# Nanobody replacements on a helical binding site

A histidine sits amid the helical surface that this nanobody covers on its target, a chemoreceptor zinc-binding domain-containing protein from Bacteroidota. All structures and outcomes here come from computer models, and none has been checked by experiment.

Target: MESKVYNISELQFEHRLWKSEMKIIIGELNVYQKWLGCMGQKSHSVEFQKKIEKFQNKFVIQKTHFDSFNDKINSRDNFINSLEKEQSKNVSKENITDHSNLRSDINYALKLYKELTADYKIFCESAEF

Starting nanobody: QVQLVQSGGGLVQAGGSLRLSCAASVRPKLNEQDGWYRQAPGKQRELVADIDLRDAHLYADSGKGRFTISRDNAKNTVYLQMNRLKPEDTAVYYCHAGDYPLRNRQAWGQGTQVTVSS

In silico complex, binder last:
Amino acid sequence: MESKVYNISELQFEHRLWKSEMKIIIGELNVYQKWLGCMGQKSHSVEFQKKIEKFQNKFVIQKTHFDSFNDKINSRDNFINSLEKEQSKNVSKENITDHSNLRSDINYALKLYKELTADYKIFCESAEF
Amino acid sequence: QVQLVQSGGGLVQAGGSLRLSCAASVRPKLNEQDGWYRQAPGKQRELVADIDLRDAHLYADSGKGRFTISRDNAKNTVYLQMNRLKPEDTAVYYCHAGDYPLRNRQAWGQGTQVTVSS
């Protein structure tokens, strides 16, 4: 929406922040998957086992999304670094649009992740009874 | 409402190829993020390949260089081409389609067995 000129360092800084956040989320997902595996090994009702499988499948989808974002960020870093080598002062309009699209996609994925983890915490609390 | 119908699995010798298809039975706007996953007995479902709303591809290391995901939006179908198959690729393969921005329409295919004999 708003037209803003970004310099290379601003794009690189936001990429670093995103990578850090992706690393944290993927680490959390690995922990959640291990915990679900442990819960699934215990004797539980068929209904409970179905819920475990449903969360397991949702978590694998989430990991796919965040792994994809890491690949996109890495590709953008490679491109931005090549612009620095050529001593370019400005980033193209197309590249700024691509960055804004990626920001929108990441922010939406983060929202969905928070909703999923909230559902997961509720499920875990119910399972202790 | 939305059902994903898979085809193309079966038994194949090591080194062979298979092409899996996954078609949505009801259209038009189902998903912007499609993928193939597989599940061997006693294991959790794992990613094989994904294609996002902008046609960017992601491949799991196990099939990288051998597998290709593609999408035909006109036919509402996503494909997985699997080449140089190995016995370790034996699993039930599932397609997944999700309306990533809306999240309210996600579906898994029914699963298709792929068996790779040595």

Numbering is sequential along each chain, not by an antibody scheme. The histidine is target His65, and binder Gln33 and Tyr100 lie against it. The nanobody's framework covers target Gln56, Asn57, Val60, Ile61 and Thr64, while its CDR2 loop reaches Asp67, Ser68 and Lys72.

Each candidate is built on, and compared with, the best design so far, called the reference. Replacements are always in the binder.

## Arg54Leu + Leu58Tyr + Tyr100Arg

What follows from changing CDR2 and CDR3 together?

Prediction: Affinity is far lower, with no reliable pose. In the reference, Arg54 grazes target Asn101 and Asp105, Leu58 rests on target Thr64, Asp67 and Ser68, and Tyr100 meets target His65. Any of the three replacements could be responsible.

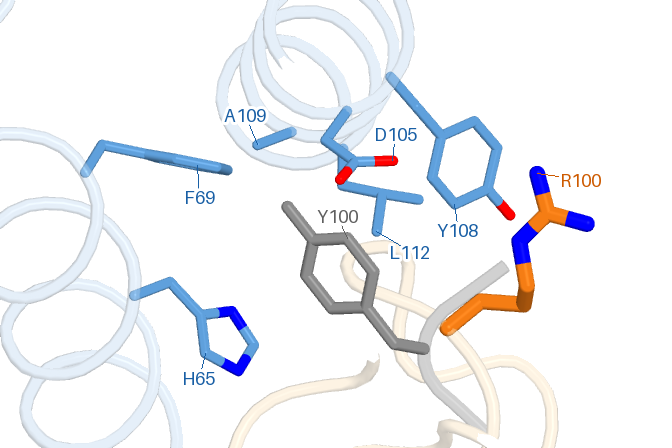
Tyr100Arg is laid onto the reference pose near target His65, Asp105 and Tyr108, with the old side chain gray, the new one orange and target residues blue. Only one of the repeated predictions is pictured each time, with dashes for its possible hydrogen bonds; the text goes by what most predictions agree on, which may be fewer bonds.

## Leu58His + Arg103Phe

How do two new rings fare?

Prediction: Affinity is lower, despite new contacts. His58 trades leucine's packing for a hydrogen bond to target Asp71. In CDR3, where Arg103 only brushes target Tyr108, Phe103 lies against target Ile61, His65 and Leu112. Binder Gln33 gains a hydrogen bond to target His65, but binder Arg54 comes close to the like-charged target Lys72. Lost packing and repulsion may outweigh the gains.

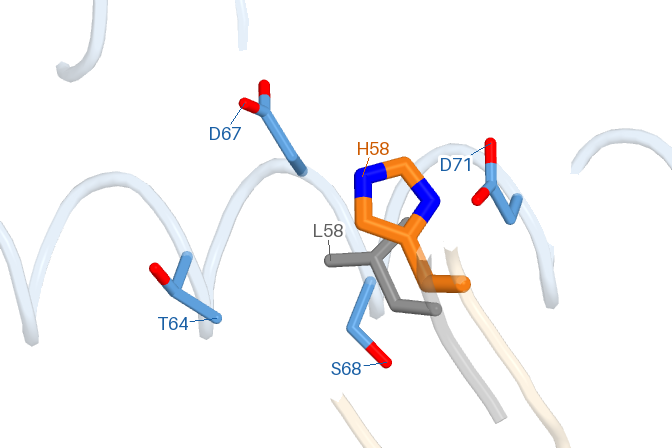
Leu58His is shown beside target Thr64, Asp67, Ser68 and Asp71.

## Tyr100Thr + Pro101Val + Leu102Asp

What if three consecutive CDR3 residues change?

Prediction: This candidate has far lower affinity and no dependable placement. It removes the ring on target His65, along with two residues that skim target Tyr108. Losing proline's rigidity while adding a charge could unsettle the loop.

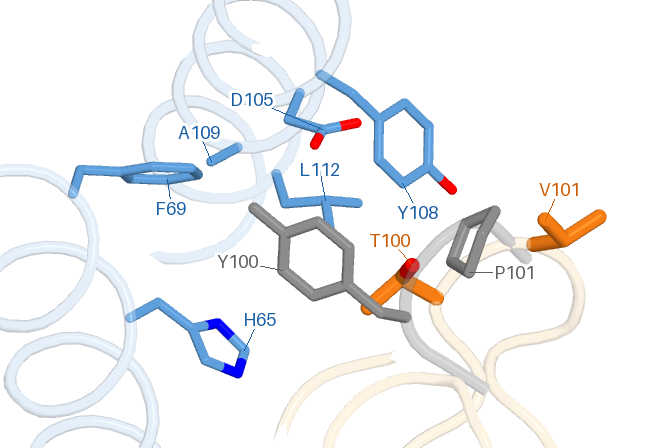
Tyr100Thr and Pro101Val are overlaid on the reference pose near target His65, Tyr108 and Leu112.

## Leu53Ile + Arg54Met + Tyr100Glu

What does a more negative binder do?

Prediction: Affinity falls far lower, and the model cannot settle on a complex. Leu53 has no lasting contact to lose. Removing Arg54's charge and swapping the ring on target His65 for glutamate may both be unfavorable near target Asp105.

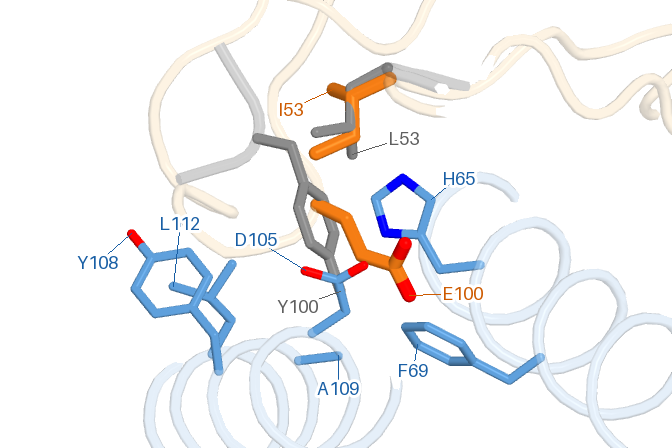
Tyr100Glu and Leu53Ile are overlaid on the reference pose, with target His65, Phe69 and Asp105 drawn.

## Tyr100Ser + Arg103Tyr

What happens when the tyrosine moves along CDR3?

Prediction: Affinity is higher, and this candidate becomes the reference. Ser100 gives up the contact with target His65. Tyr103, replacing an arginine that hardly engages, hydrogen-bonds to that histidine and packs against it and target Leu112. Tyrosine's ring and hydroxyl plausibly suit this partly polar patch, though the two replacements are not tested separately.

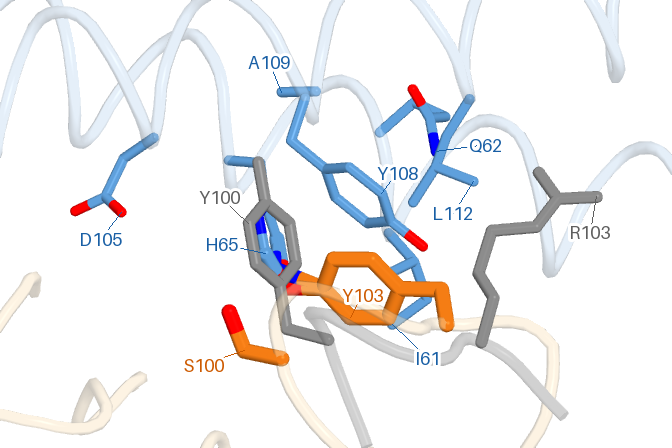
Arg103Tyr and Tyr100Ser are shown near target Ile61, His65 and Leu112.

## Gln33Tyr + Gly98Tyr + Arg105His

How do additional rings in CDR1 and CDR3 fare?

Prediction: Far lower affinity results, without a trustworthy pose. Gln33 lies on target His65 in the reference, whereas Gly98 and Arg105 make no persistent contact. Two bulky tyrosines might crowd the histidine's surroundings.

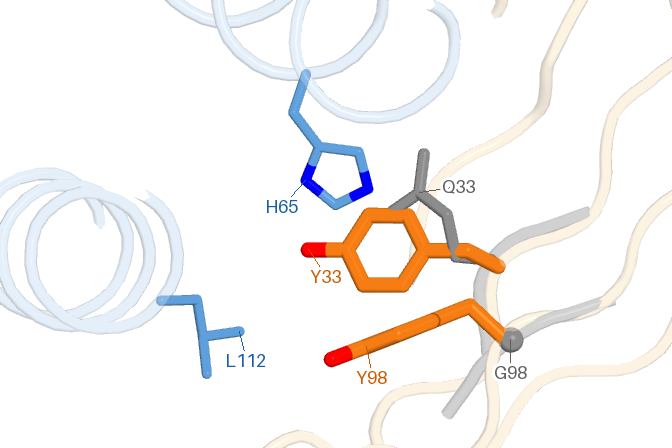
Gln33Tyr and Gly98Tyr are overlaid on the reference pose beside target His65 and Leu112.

## Arg54Lys + Leu58Ala + Ser100Ile

What comes of shortening two CDR2 side chains and enlarging one in CDR3?

Prediction: Affinity is far lower, and the binder's position is uncertain. Arg54 now forms a salt bridge with target Asp105, which lysine may not reproduce. Alanine probably cannot cover target Thr64, Asp67 and Ser68 as leucine does, and isoleucine adds bulk where serine has no steady partner.

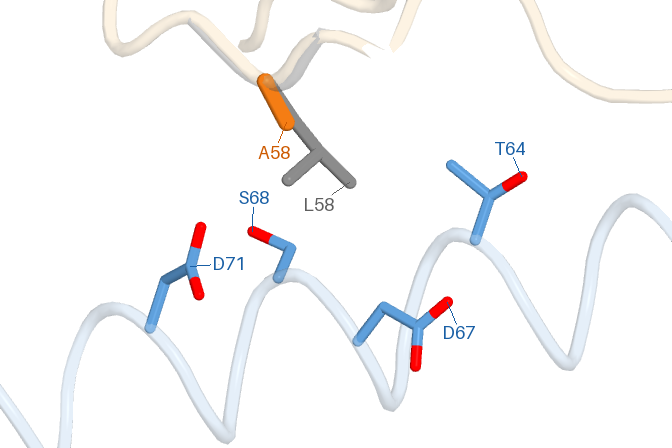
Leu58Ala is overlaid on the reference pose by target Thr64, Asp67 and Ser68.

## Gln33His + Pro101Trp + Tyr103Asn

What if the rings are redistributed across CDR1 and CDR3?

Prediction: Higher affinity makes this candidate the new reference. His33 keeps glutamine's contact with target His65. Where Pro101 touches target Tyr108, Trp101 lies on target Glu115 and Leu116, while Asn103 surrenders tyrosine's contacts. The broad indole, well suited to leucine and the carbon stem of glutamate, may compensate, but the gain belongs to all three replacements together.

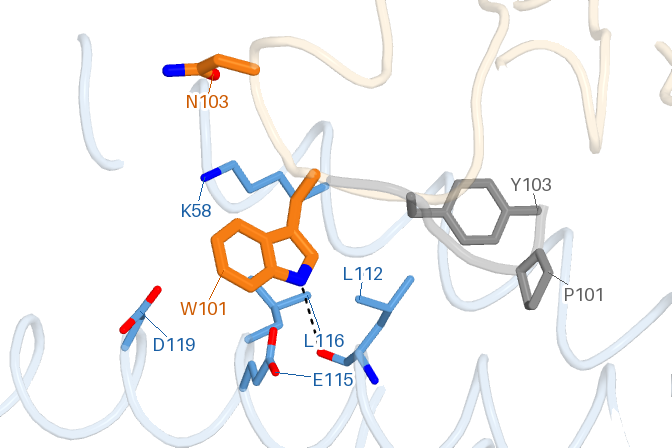
Pro101Trp and Tyr103Asn are shown near target Leu112, Glu115 and Leu116, with the old binder laid onto the new pose.

## Gly98Tyr + Arg105His

How does this CDR3 pair fare on the new reference?

Prediction: Affinity is far lower, and no convincing complex emerges. Gly98 now just reaches target His65, and Arg105 hydrogen-bonds to target Tyr108. Either added bulk or the loss of that bond could matter.

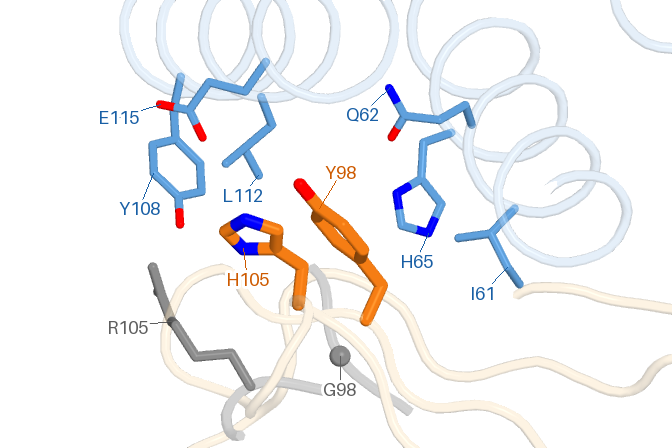
Arg105His and Gly98Tyr are overlaid on the reference pose near target His65, Tyr108 and Leu112.

## His33Tyr + Asn104Gly + Arg105His

What about a larger CDR1 ring with two shorter CDR3 residues?

Prediction: The candidate shows far lower affinity and no reliable docking. Asn104 has no regular partner, but the other replacements alter the residues touching target His65 and Tyr108. Tyrosine may be too long for the space His33 occupies.

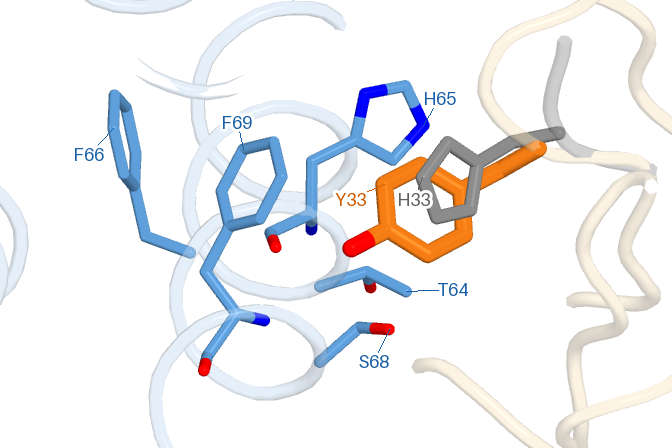
His33Tyr is overlaid on the reference pose beside target Thr64, His65 and Ser68.

## Glu32Arg + Arg105His

What if an arginine enters CDR1 as one leaves CDR3?

Prediction: Affinity is about the same, so the reference stays. Glu32 only grazes target Tyr108, whereas Arg32 packs against it and forms a salt bridge with target Asp105. His105 loses arginine's hydrogen bond to that tyrosine. The gain and loss may cancel.

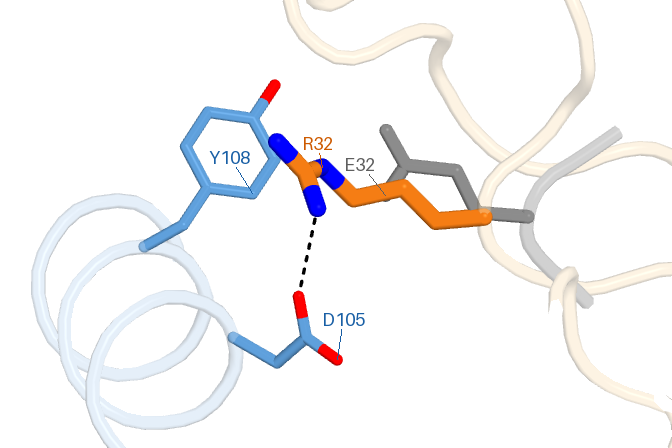
Glu32Arg is shown with target Asp105 and Tyr108.

## Glu32Arg + Gly98Tyr

How does the same charge reversal fare with a different partner?

Prediction: Affinity drops far lower, with no credible pose. Glu32Arg and Arg105His are tolerated together, yet each does badly with Gly98Tyr. This points to position 98, where glycine may be needed for clearance beside target His65 or for the loop's shape.

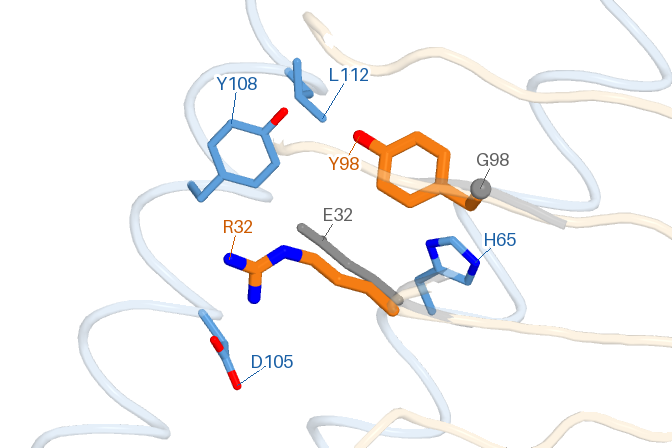
Glu32Arg and Gly98Tyr are overlaid on the reference pose near target His65, Asp105 and Tyr108.

## His33Tyr + Gly98Tyr + Arg105His

Does a tyrosine at position 33 alter the result of the CDR3 pair?

Prediction: Affinity is again far lower, and the complex remains unresolved. Both tyrosines replace smaller residues next to target His65, and the arginine bonded to target Tyr108 is gone. Since the pair alone fares just as badly, this says little about His33Tyr.

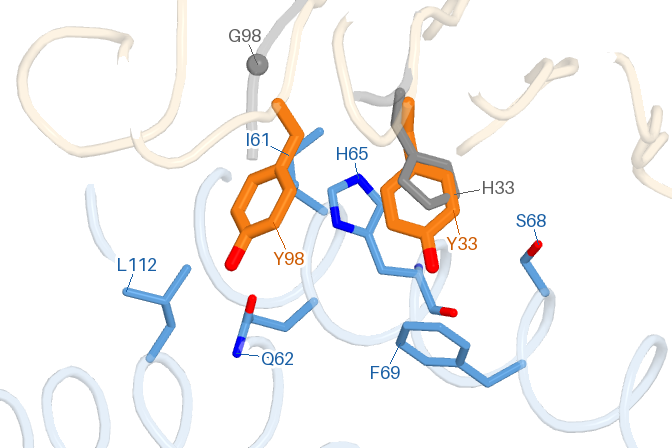
His33Tyr and Gly98Tyr are overlaid on the reference pose near target Gln62, His65 and Ser68.

## Asp52Ile + Trp101Tyr

What follows from a nonpolar residue in CDR2 and a smaller ring in CDR3?

Prediction: Far lower affinity accompanies an uncertain pose. Isoleucine cannot form Asp52's salt bridge with target Lys72, and tyrosine offers less surface than tryptophan to target Glu115 and Leu116. The two effects cannot be separated.

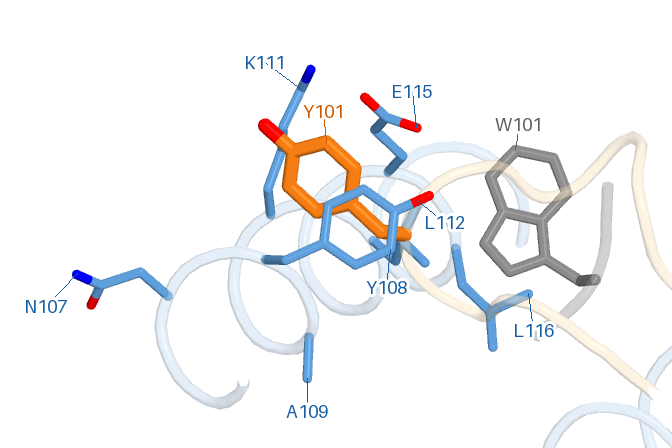
Trp101Tyr is overlaid on the reference pose near target Leu112, Glu115 and Leu116.

## His96Trp + Ser100Met

What do two larger CDR3 side chains do?

Prediction: Affinity is lower, and the binder shifts. Trp96 keeps histidine's contact with target Ile61 and adds target His65. Met100 exchanges serine's hydrogen bond to target Gln62 for packing on target Phe69 and Asp105. Binder Arg54 loses its salt bridge with that aspartate, so the extra packing appears to cost polar interactions.

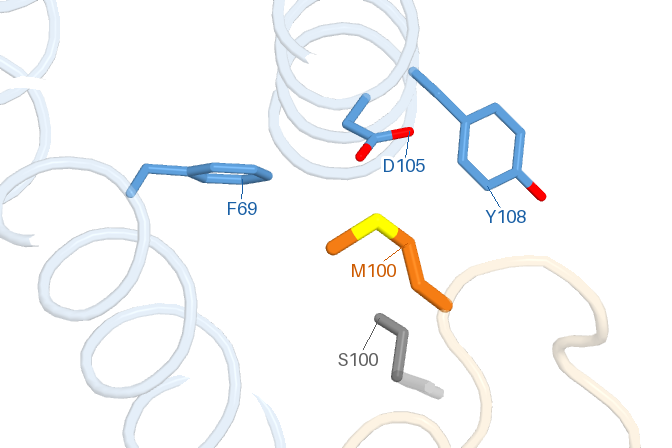
Ser100Met is shown near target Phe69, Asp105 and Tyr108, with the old binder laid onto the new pose.

## Leu58Gly + Gly98Arg

What if CDR2 gains a glycine and CDR3 loses one?

Prediction: Affinity ends far lower, with no well-defined complex. Gly58 has no side chain to cover target Thr64, Asp67 and Ser68, and Arg98 brings bulk and charge beside target His65. Both are plausible causes, given the other candidates altered at these positions.

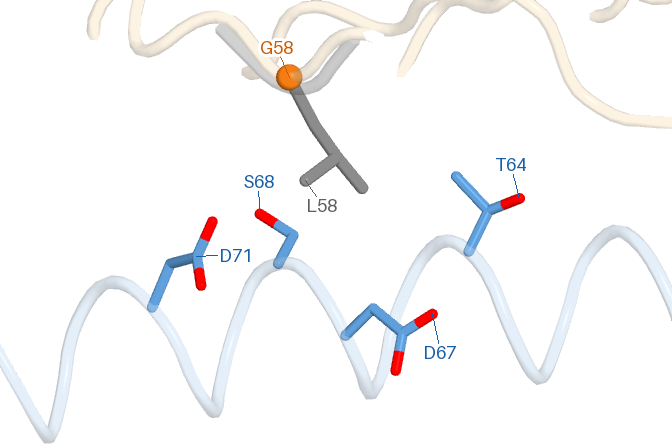
Leu58Gly is overlaid on the reference pose by target Thr64, Asp67 and Ser68.

## Glu32Arg + Asn104Gly + Arg105His

What does a CDR3 glycine add to the arginine exchange?

Prediction: Affinity is essentially unchanged, and the reference stays. Arg32 again pairs with target Asp105, and His105 lacks the bond to target Tyr108. Position 104 has no steady contact either way, and Asn104Gly looks neutral. That strengthens the suspicion that His33Tyr harms the earlier candidate sharing these CDR3 replacements.

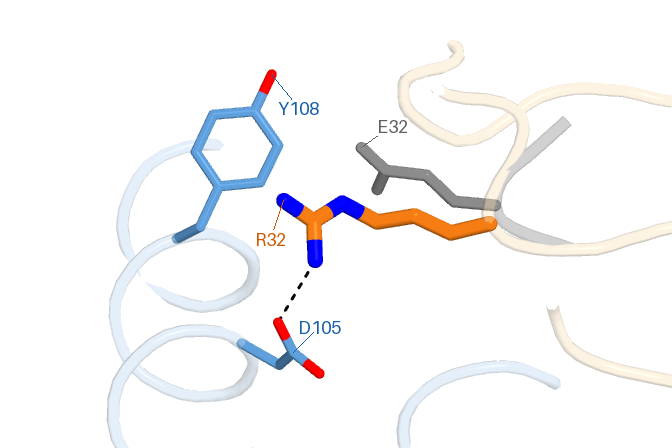
Glu32Arg is shown beside target Asp105 and Tyr108.

## The overall best design

Final nanobody: QVQLVQSGGGLVQAGGSLRLSCAASVRPKLNEHDGWYRQAPGKQRELVADIDLRDAHLYADSGKGRFTISRDNAKNTVYLQMNRLKPEDTAVYYCHAGDSWLNNRQAWGQGTQVTVSS

This design carries Gln33His + Tyr100Ser + Pro101Trp + Arg103Asn. Its predicted affinity is far higher than that of the starting nanobody, and the modelled interface is moderately confident.

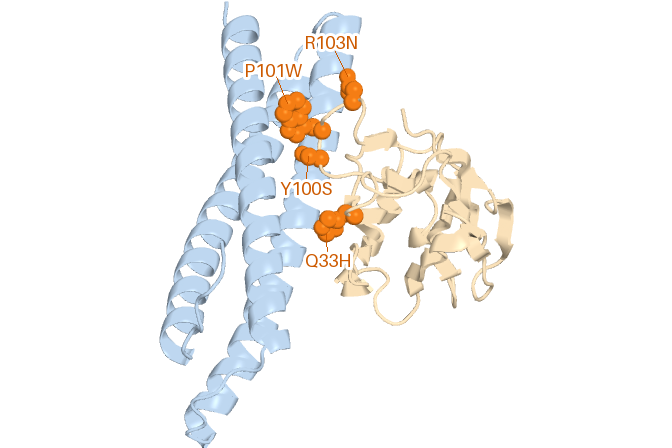
The final complex shows the target in pale blue and the binder in pale orange, with side chains that differ from the start as orange spheres.

## What the predictions favor on this target

The predictions favor broad packing along the helices. Binder Tyr37, Gln44, Arg45, Leu47, Asp50, His96 and Trp108 cover the stretch from target Gln56 to Thr64, although only His96 is varied. Leucine appears to suit position 58, over target Thr64, Asp67 and Ser68: every candidate replacing it has lower predicted affinity, always alongside other changes.

Around target His65, the models favor histidine or glutamine at binder position 33 and glycine at 98. Serine at 100 supplies a hydrogen bond to target Gln62, and tryptophan at 101 extends the interface to target Glu115 and Leu116, beside binder Asp99 on target Leu112.

Complementary charges pair binder Asp52 with target Lys72, and binder Arg54 with target Asp105, despite Arg54's closeness to that lysine. Binder Arg105 bonds to target Tyr108, but can give way to histidine when Arg32 is present.

The predictions argue against tyrosine or arginine at 98, tyrosine at 33, removing the CDR2 charges, and adding bulk that displaces the binder. Because replacements always come in groups, these preferences remain inferences, with the strongest evidence against Gly98Tyr.